Designing a small binder for a cupin domain

How does a small protein hold on to a surface that mixes greasy side chains, exposed backbone and scattered charges? Nonpolar groups gain from being covered, while polar groups need new partners for any water they lose. That is the problem at this site on a cupin domain-containing protein from Pseudomonadota. Nothing here is measured in a laboratory: all structures and binding effects are computational predictions.

The target: MAIPHTHPGQPVDIAAAVAAGALSATALFKSRDLEVIRLLIPAGKGLPPHRVPGEITVQCVSGQIEIGLDGESAQLAPGQLLYLTGDAMHSVLAITDACALVTIALQAPSTVL

The starting design, a 63-residue minibinder: SNEYEYEYEYDKKTDTKYMYYYENGELKYKVEVDKNGNATITIYGDADLAEVYKLLADLLYAQ

A model of the two together, with the target as the first chain:
Amino acid sequence: MAIPHTHPGQPVDIAAAVAAGALSATALFKSRDLEVIRLLIPAGKGLPPHRVPGEITVQCVSGQIEIGLDGESAQLAPGQLLYLTGDAMHSVLAITDACALVTIALQAPSTVL
Amino acid sequence: SNEYEYEYEYDKKTDTKYMYYYENGELKYKVEVDKNGNATITIYGDADLAEVYKLLADLLYAQ
Repeated sequence: MAIPHTHPGQPVDIAAAVAAGALSATALFKSRDLEVIRLLIPAGKGLPPHRVPGEITVQCVSGQIEIGLDGESAQLAPGQLLYLTGDAMHSVLAITDACALVTIALQAPSTVL
Repeated sequence: SNEYEYEYEYDKKTDTKYMYYYENGELKYKVEVDKNGNATITIYGDADLAEVYKLLADLLYAQ
């Protein structure tokens, strides 16, 4: 069963209205190596501290977002992007209603002795 | 029709919660939440990470 994603070469709209309630996560596309997810985050909502194997970018499209980074934090405003290595622990908090674009490398980190 | 299954386990020794997600009997991802509420995600096969983010958001409110 295919997920309704954008196709190669087809533009997709990123920005959308933030609905009251829970965080919304929508895959805009997923390929073998990449997944791009739009997060719509009501003010005061977010993601708890978490990590995934692959590299991540978080791009703020609208609103204000705070990214927790192992005891520190970084603020993201529209037009800013944050890069995280694989397995980097981070959290997300929307300071205002926010839209973020998350790109995830699906390749797991190599396990070397 | 597809069949979906979540399996939950708790390791009392480390106070760690595990959730395993299966589609048609195939493990797709695991979420491990440690005693501090920090989540580690492991991806198997063709998992949809948007669903994992929705789960993570729900965990924030369940705590």

At the outset, the binder's fourth strand pairs with the backbone of the target's P49 and R51, and its helix lies over a nonpolar patch that includes the target's I37, L39 and I104. Each mutant alters the best design so far and is compared with it.

What is your call on L60F with Y61D in the binder's helix: keep, cut or indifferent? Keep; predicted binding improves, and both changes carry forward. L60 touched only the target's P48, whereas the broader phenylalanine ring spreads across K45, G46, L47 and P48. Y61 lay against the target's K45 and hydrogen-bonded to it, and D61 meets that positive charge with a salt bridge. Either change could supply the gain.

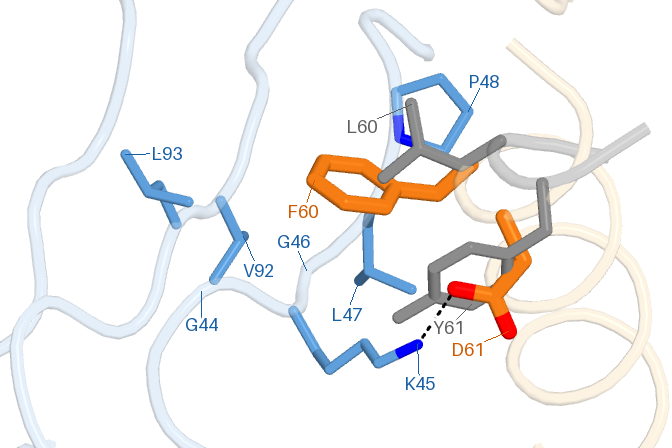
L60F and Y61D near the target's K45 to P48, with old side chains gray, new ones orange and target residues blue. The close-ups each come from a single predicted structure, whose polar contacts are dashed; the text goes by what most predictions agree on, which may be fewer bonds.

Suppose a colleague thinks L56F, also in the helix, weakens binding: is that true? Yes, predicted binding is far poorer. L56 rests on the target's P48 and H50, but the mutant yields no reliable placement on the target. The ring may be too bulky here.

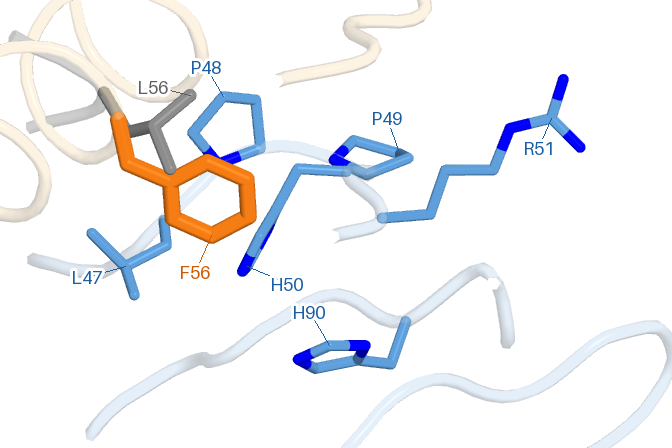
L56F laid onto the earlier design's pose, near the target's P48 and H50.

Is the interaction likely to be reinforced by I41L in the fourth strand? No, it is predicted to stay about as it is, and I41 remains. Leucine keeps the backbone bond to the target's R51 and the contact with V52, while trading H50 for P53. Elsewhere, the binder's A50 and Y53 lose touch with the target's A27 and V102, respectively.

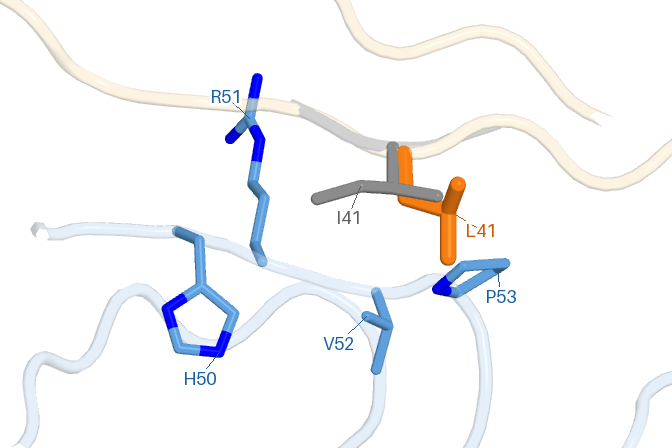
I41L beside the target's H50, R51, V52 and P53.

In the model, does M19L in the second strand tighten or loosen the complex? It tightens it, and L19 joins the best design so far. Neither side chain touches the target consistently, and the binder's I41 even loses its contact with the target's H50. The contacts do not explain this gain, though leucine might suit the binder's own fold better.

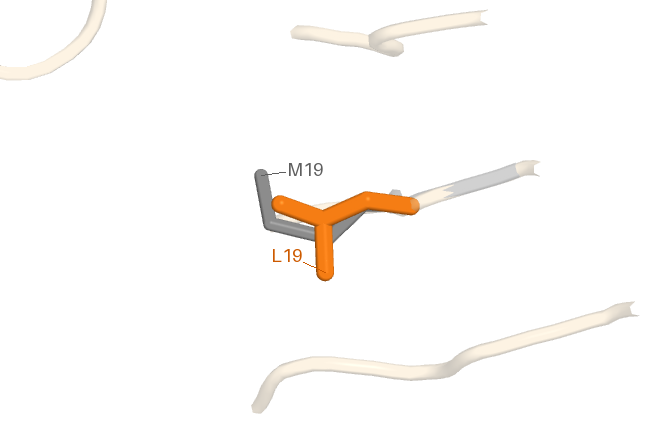
M19L, with no target residue close enough to draw.

Would you keep or cut G37N in the fourth strand with Y53R in the helix? Cut; predicted binding is much worse, with no dependable bound arrangement. G37 only grazed the target's P48 and P49, while Y53 covered its I37, L39, V102 and I104. A charge on that greasy patch is probably costly, but giving position 37 a side chain could also matter.

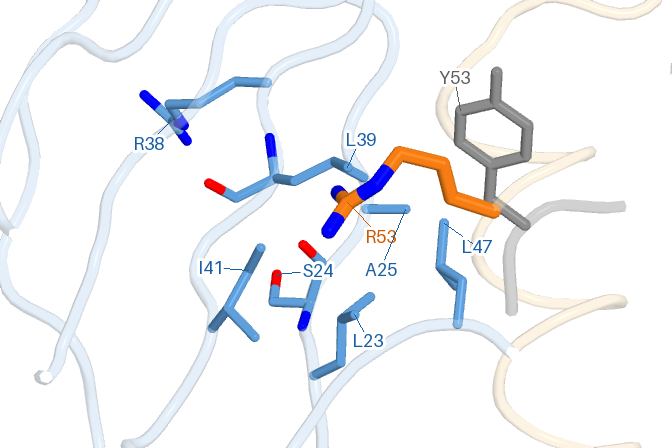
Y53R laid onto the earlier design's pose, near the target's L23, A25, L39 and L47.

Does a mutant with Y53D and F60L bind more poorly? Yes, by a wide margin in the prediction. The binder adopts a different pose, and neither new residue keeps a lasting hold on the target. Two helix rings disappear together, one from the nonpolar patch and one from the target's K45 to P48 stretch, so the blame cannot be divided.

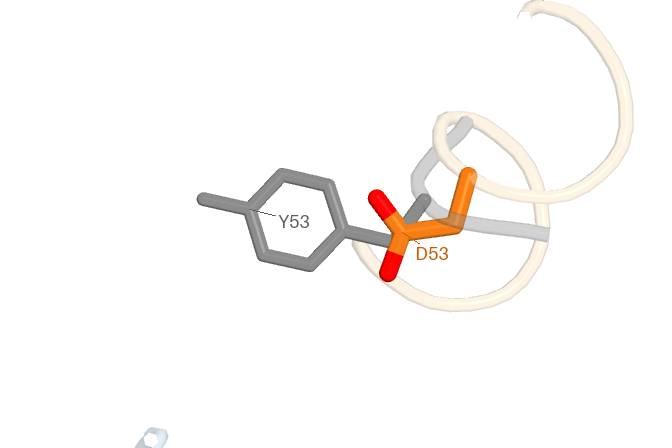
Y53D, with the old binder laid onto the new pose and no target residue close enough to draw.

Are N38H in the fourth strand and D46E in the following loop likely to strengthen the interaction? No, they are predicted to undermine it severely. N38 sat against the target's M89, and D46 formed a salt bridge with its K30. Now the binder shifts, H38 merely brushes the target's V12, A27 and L28, and E46 finds no stable partner despite keeping the charge.

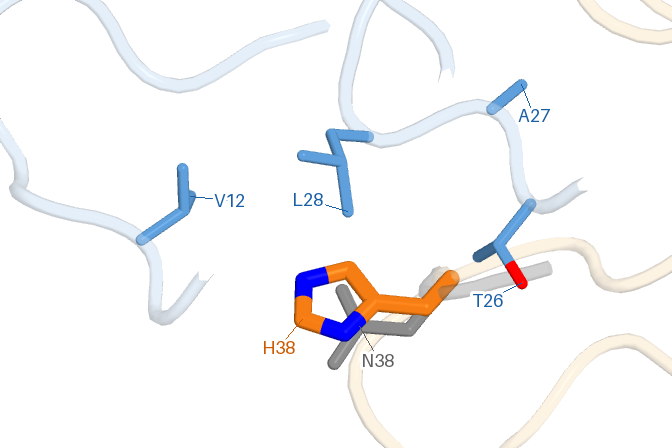
N38H near the target's V12, A27 and L28, with the old binder laid onto the new pose.

Does I43Y, further along that strand, tighten or loosen the modelled complex? It tightens it, and Y43 carries forward. Isoleucine reached only the target's P53. Tyrosine lies against V52, P53 and L106 and hydrogen-bonds to the backbone of P53 and Q107. A ring tipped with a hydroxyl seems to suit this mix of nonpolar side chains and open backbone, enough to outweigh losing the salt bridge between the binder's D46 and the target's K30.

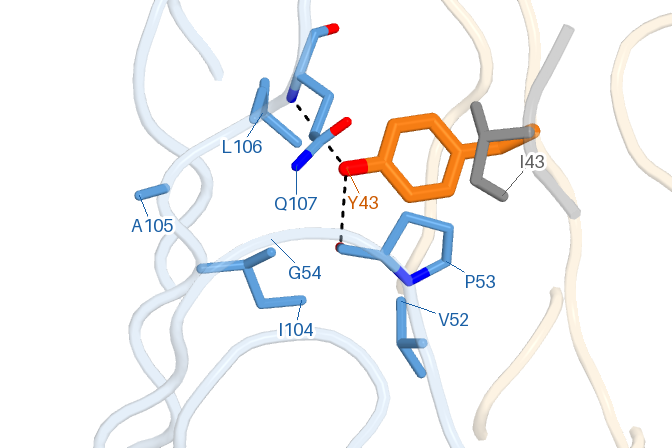
I43Y among the target's V52, P53, L106 and Q107.

What is your call on A47E in the loop with L49Q in the helix? Cut; predicted binding falls sharply. A47 hardly reached the target's K30 and E35, and E47 gains a hydrogen bond involving backbone with K30. Q49 keeps leucine's backbone bond to the target's E35 but sets a polar amide against its nonpolar I104 and L106. Meanwhile, the binder's Y43 loses its hydrogen bonds and its L106 contact, which may explain much of the damage.

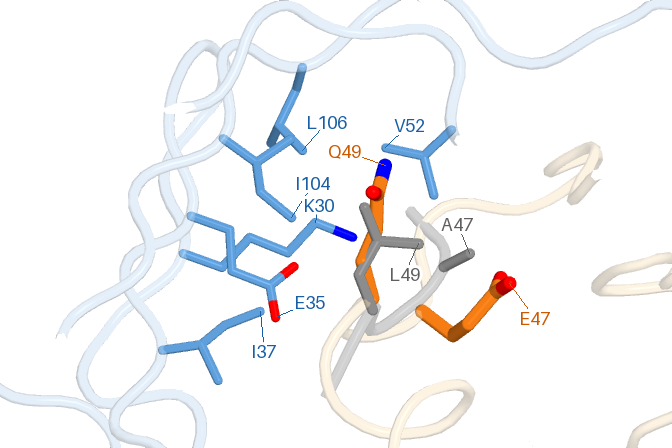
L49Q and A47E near the target's K30, E35, I104 and L106.

Is a colleague right to expect poorer binding from I41M? Yes, the prediction is far worse. Methionine retains this strand position's contacts with the target's R51 and V52, but the binder's nearby Y43 loses V52 and its hydrogen bond to P53. The longer, more flexible side chain may unsettle its neighbor.

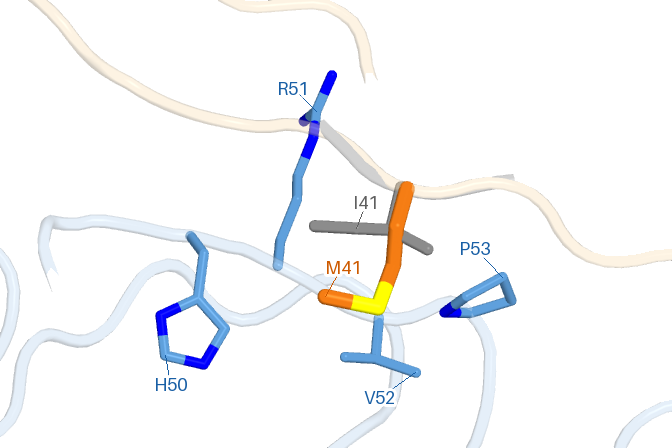
I41M beside the target's H50, R51, V52 and P53.

Is I41L likely to reinforce the interaction now that L19 and Y43 are present? No, it is predicted to weaken it. Leucine keeps the same contacts with the target's R51 and V52, so these offer no explanation. A change that was neutral earlier can be costly in a new background.

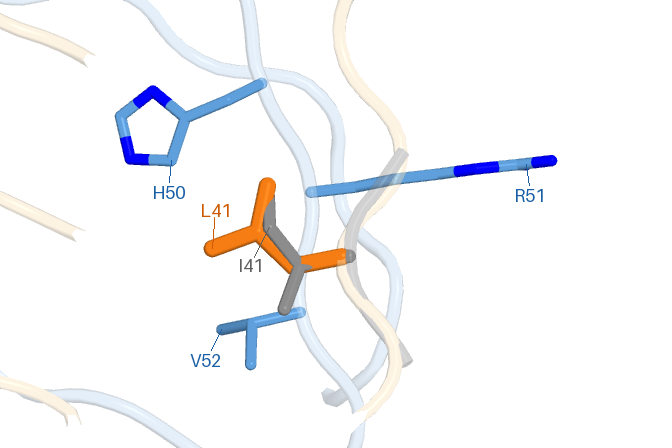
I41L beside the target's H50, R51 and V52.

In the model, do the helix changes L49A and A50S tighten or loosen the complex? They loosen it. S50 preserves alanine's contacts with the target's A27, I37 and E35. A49 keeps its backbone bond to the target's E35 but is too short to press against E35 and I104. The binder's Y43 again loses its hydrogen bonds and L106, suggesting that L49 supports it, though neither change is tested alone.

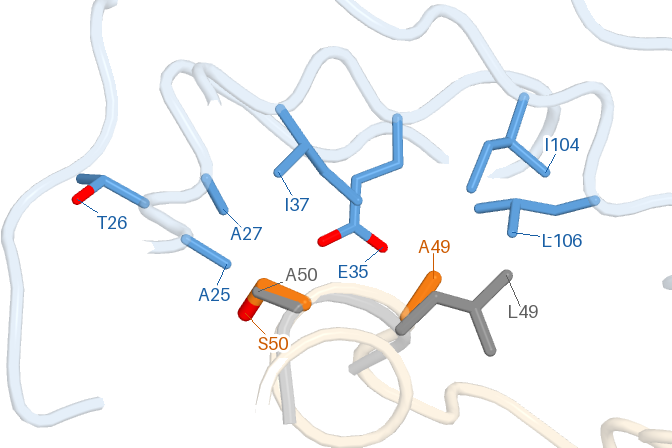
A50S and L49A near the target's A27, E35, I37 and I104.

Keep, cut or indifferent for A39P in the fourth strand with A57P in the helix? Cut; predicted binding is much weaker. Proline has no backbone NH to donate, and P39 still touches the target's P49 and H50 but loses alanine's backbone bonds to P49 and R51. Position 57 moves from the target's L23 to L47, and proline may distort the helix there. The binder's Y43 also loses its hydrogen bonds.

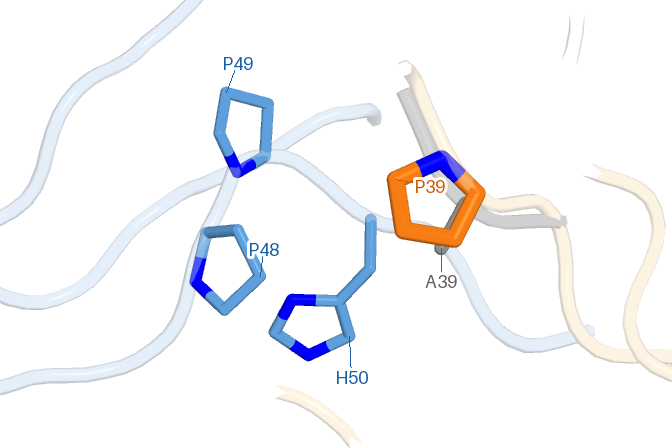
A39P beside the target's P48, P49 and H50.

Is it true that F60L with D61L in the helix binds more poorly? Yes, according to the prediction. Of the target stretch that F60 covered, L60 reaches only G46, and L61 touches the target's K45 without a charge to pair with it. New contacts at the binder's I41 and A50 apparently do not compensate.

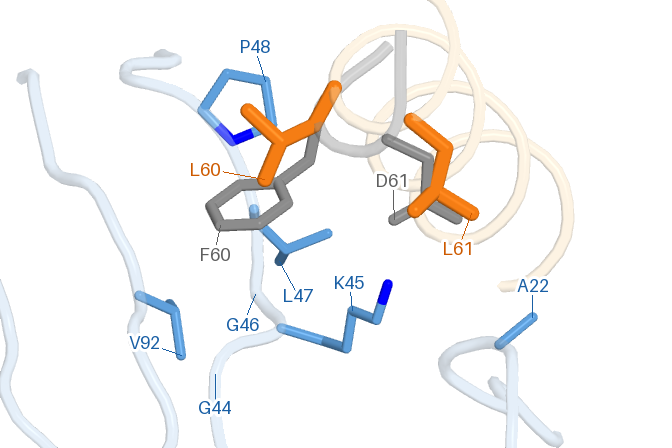
F60L and D61L near the target's K45, G46, L47 and P48.

Are L49Y in the helix and Q63F at the binder's tail likely to reinforce the interaction? No, the predicted loss is large. Q63 skimmed the target's P48, and F63 makes no persistent contact. Y49 keeps the backbone bond to the target's E35 and the I104 contact, and adds V52 and L106. However, the binder's A39 loses the target's H50 and R51, and T40 no longer rests on R51. The larger ring may pry the strand away.

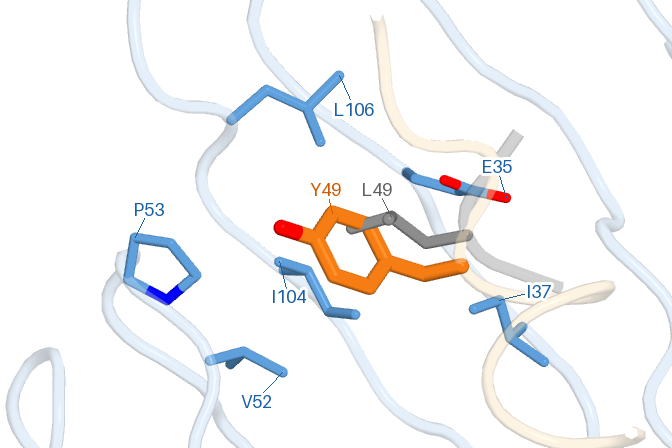
L49Y among the target's E35, V52, I104 and L106.

Does L56F tighten or loosen the modelled complex in the present background? It loosens it greatly. This time the helix residue stays on the target's P48 and H50, but the binder's Y43 loses V52 and its hydrogen bond to P53. As before, excess bulk is a plausible cause.

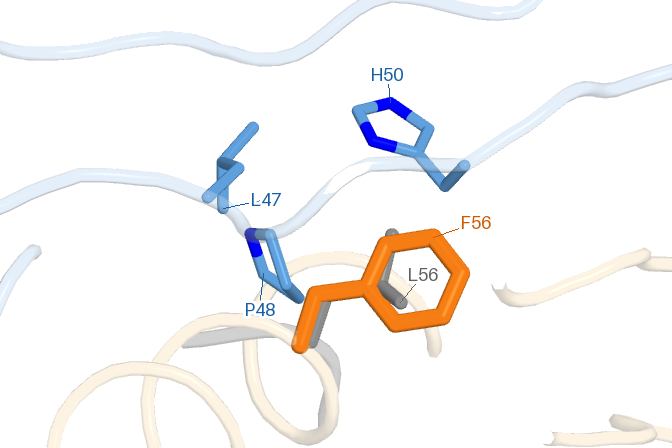
L56F beside the target's L47, P48 and H50.

The best design overall carries M19L, I43Y, L60F and Y61D. It is predicted to bind far better than the start, with a confidently modelled interface.

Its sequence: SNEYEYEYEYDKKTDTKYLYYYENGELKYKVEVDKNGNATITYYGDADLAEVYKLLADLFDAQ

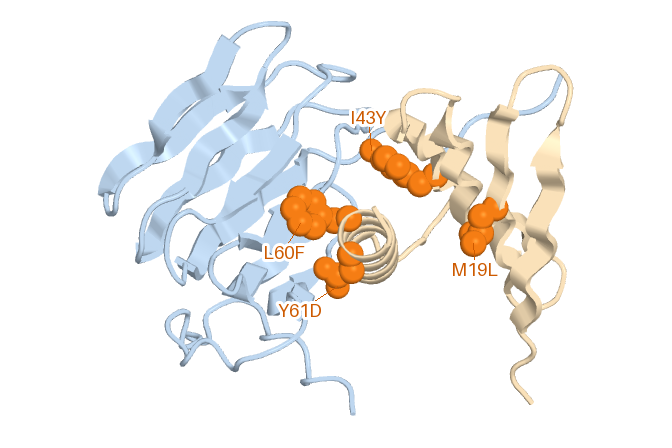
The final complex, with the target pale blue, the binder pale orange and side chains that differ from the start as orange spheres.

What does this target want from a binder? The predictions favor a strand whose A39 and I41 pair with the backbone of the target's P49 and R51, with a tyrosine at 43 offering both a ring and hydrogen bonds around the target's P53. In the helix, they favor leucine at 49 and 56, a small residue at 50, and tyrosine at 53 over the nonpolar patch. They also favor an aromatic ring at 60 together with an acid at 61 facing the target's K45, and leucine at 19 away from the interface.

The predictions argue against phenylalanine at 56 and methionine or leucine at 41. With less certainty, since these changes come in pairs, they also disfavor charge at 53, proline in the pairing strand or helix, and a smaller, polar or bulkier residue at 49.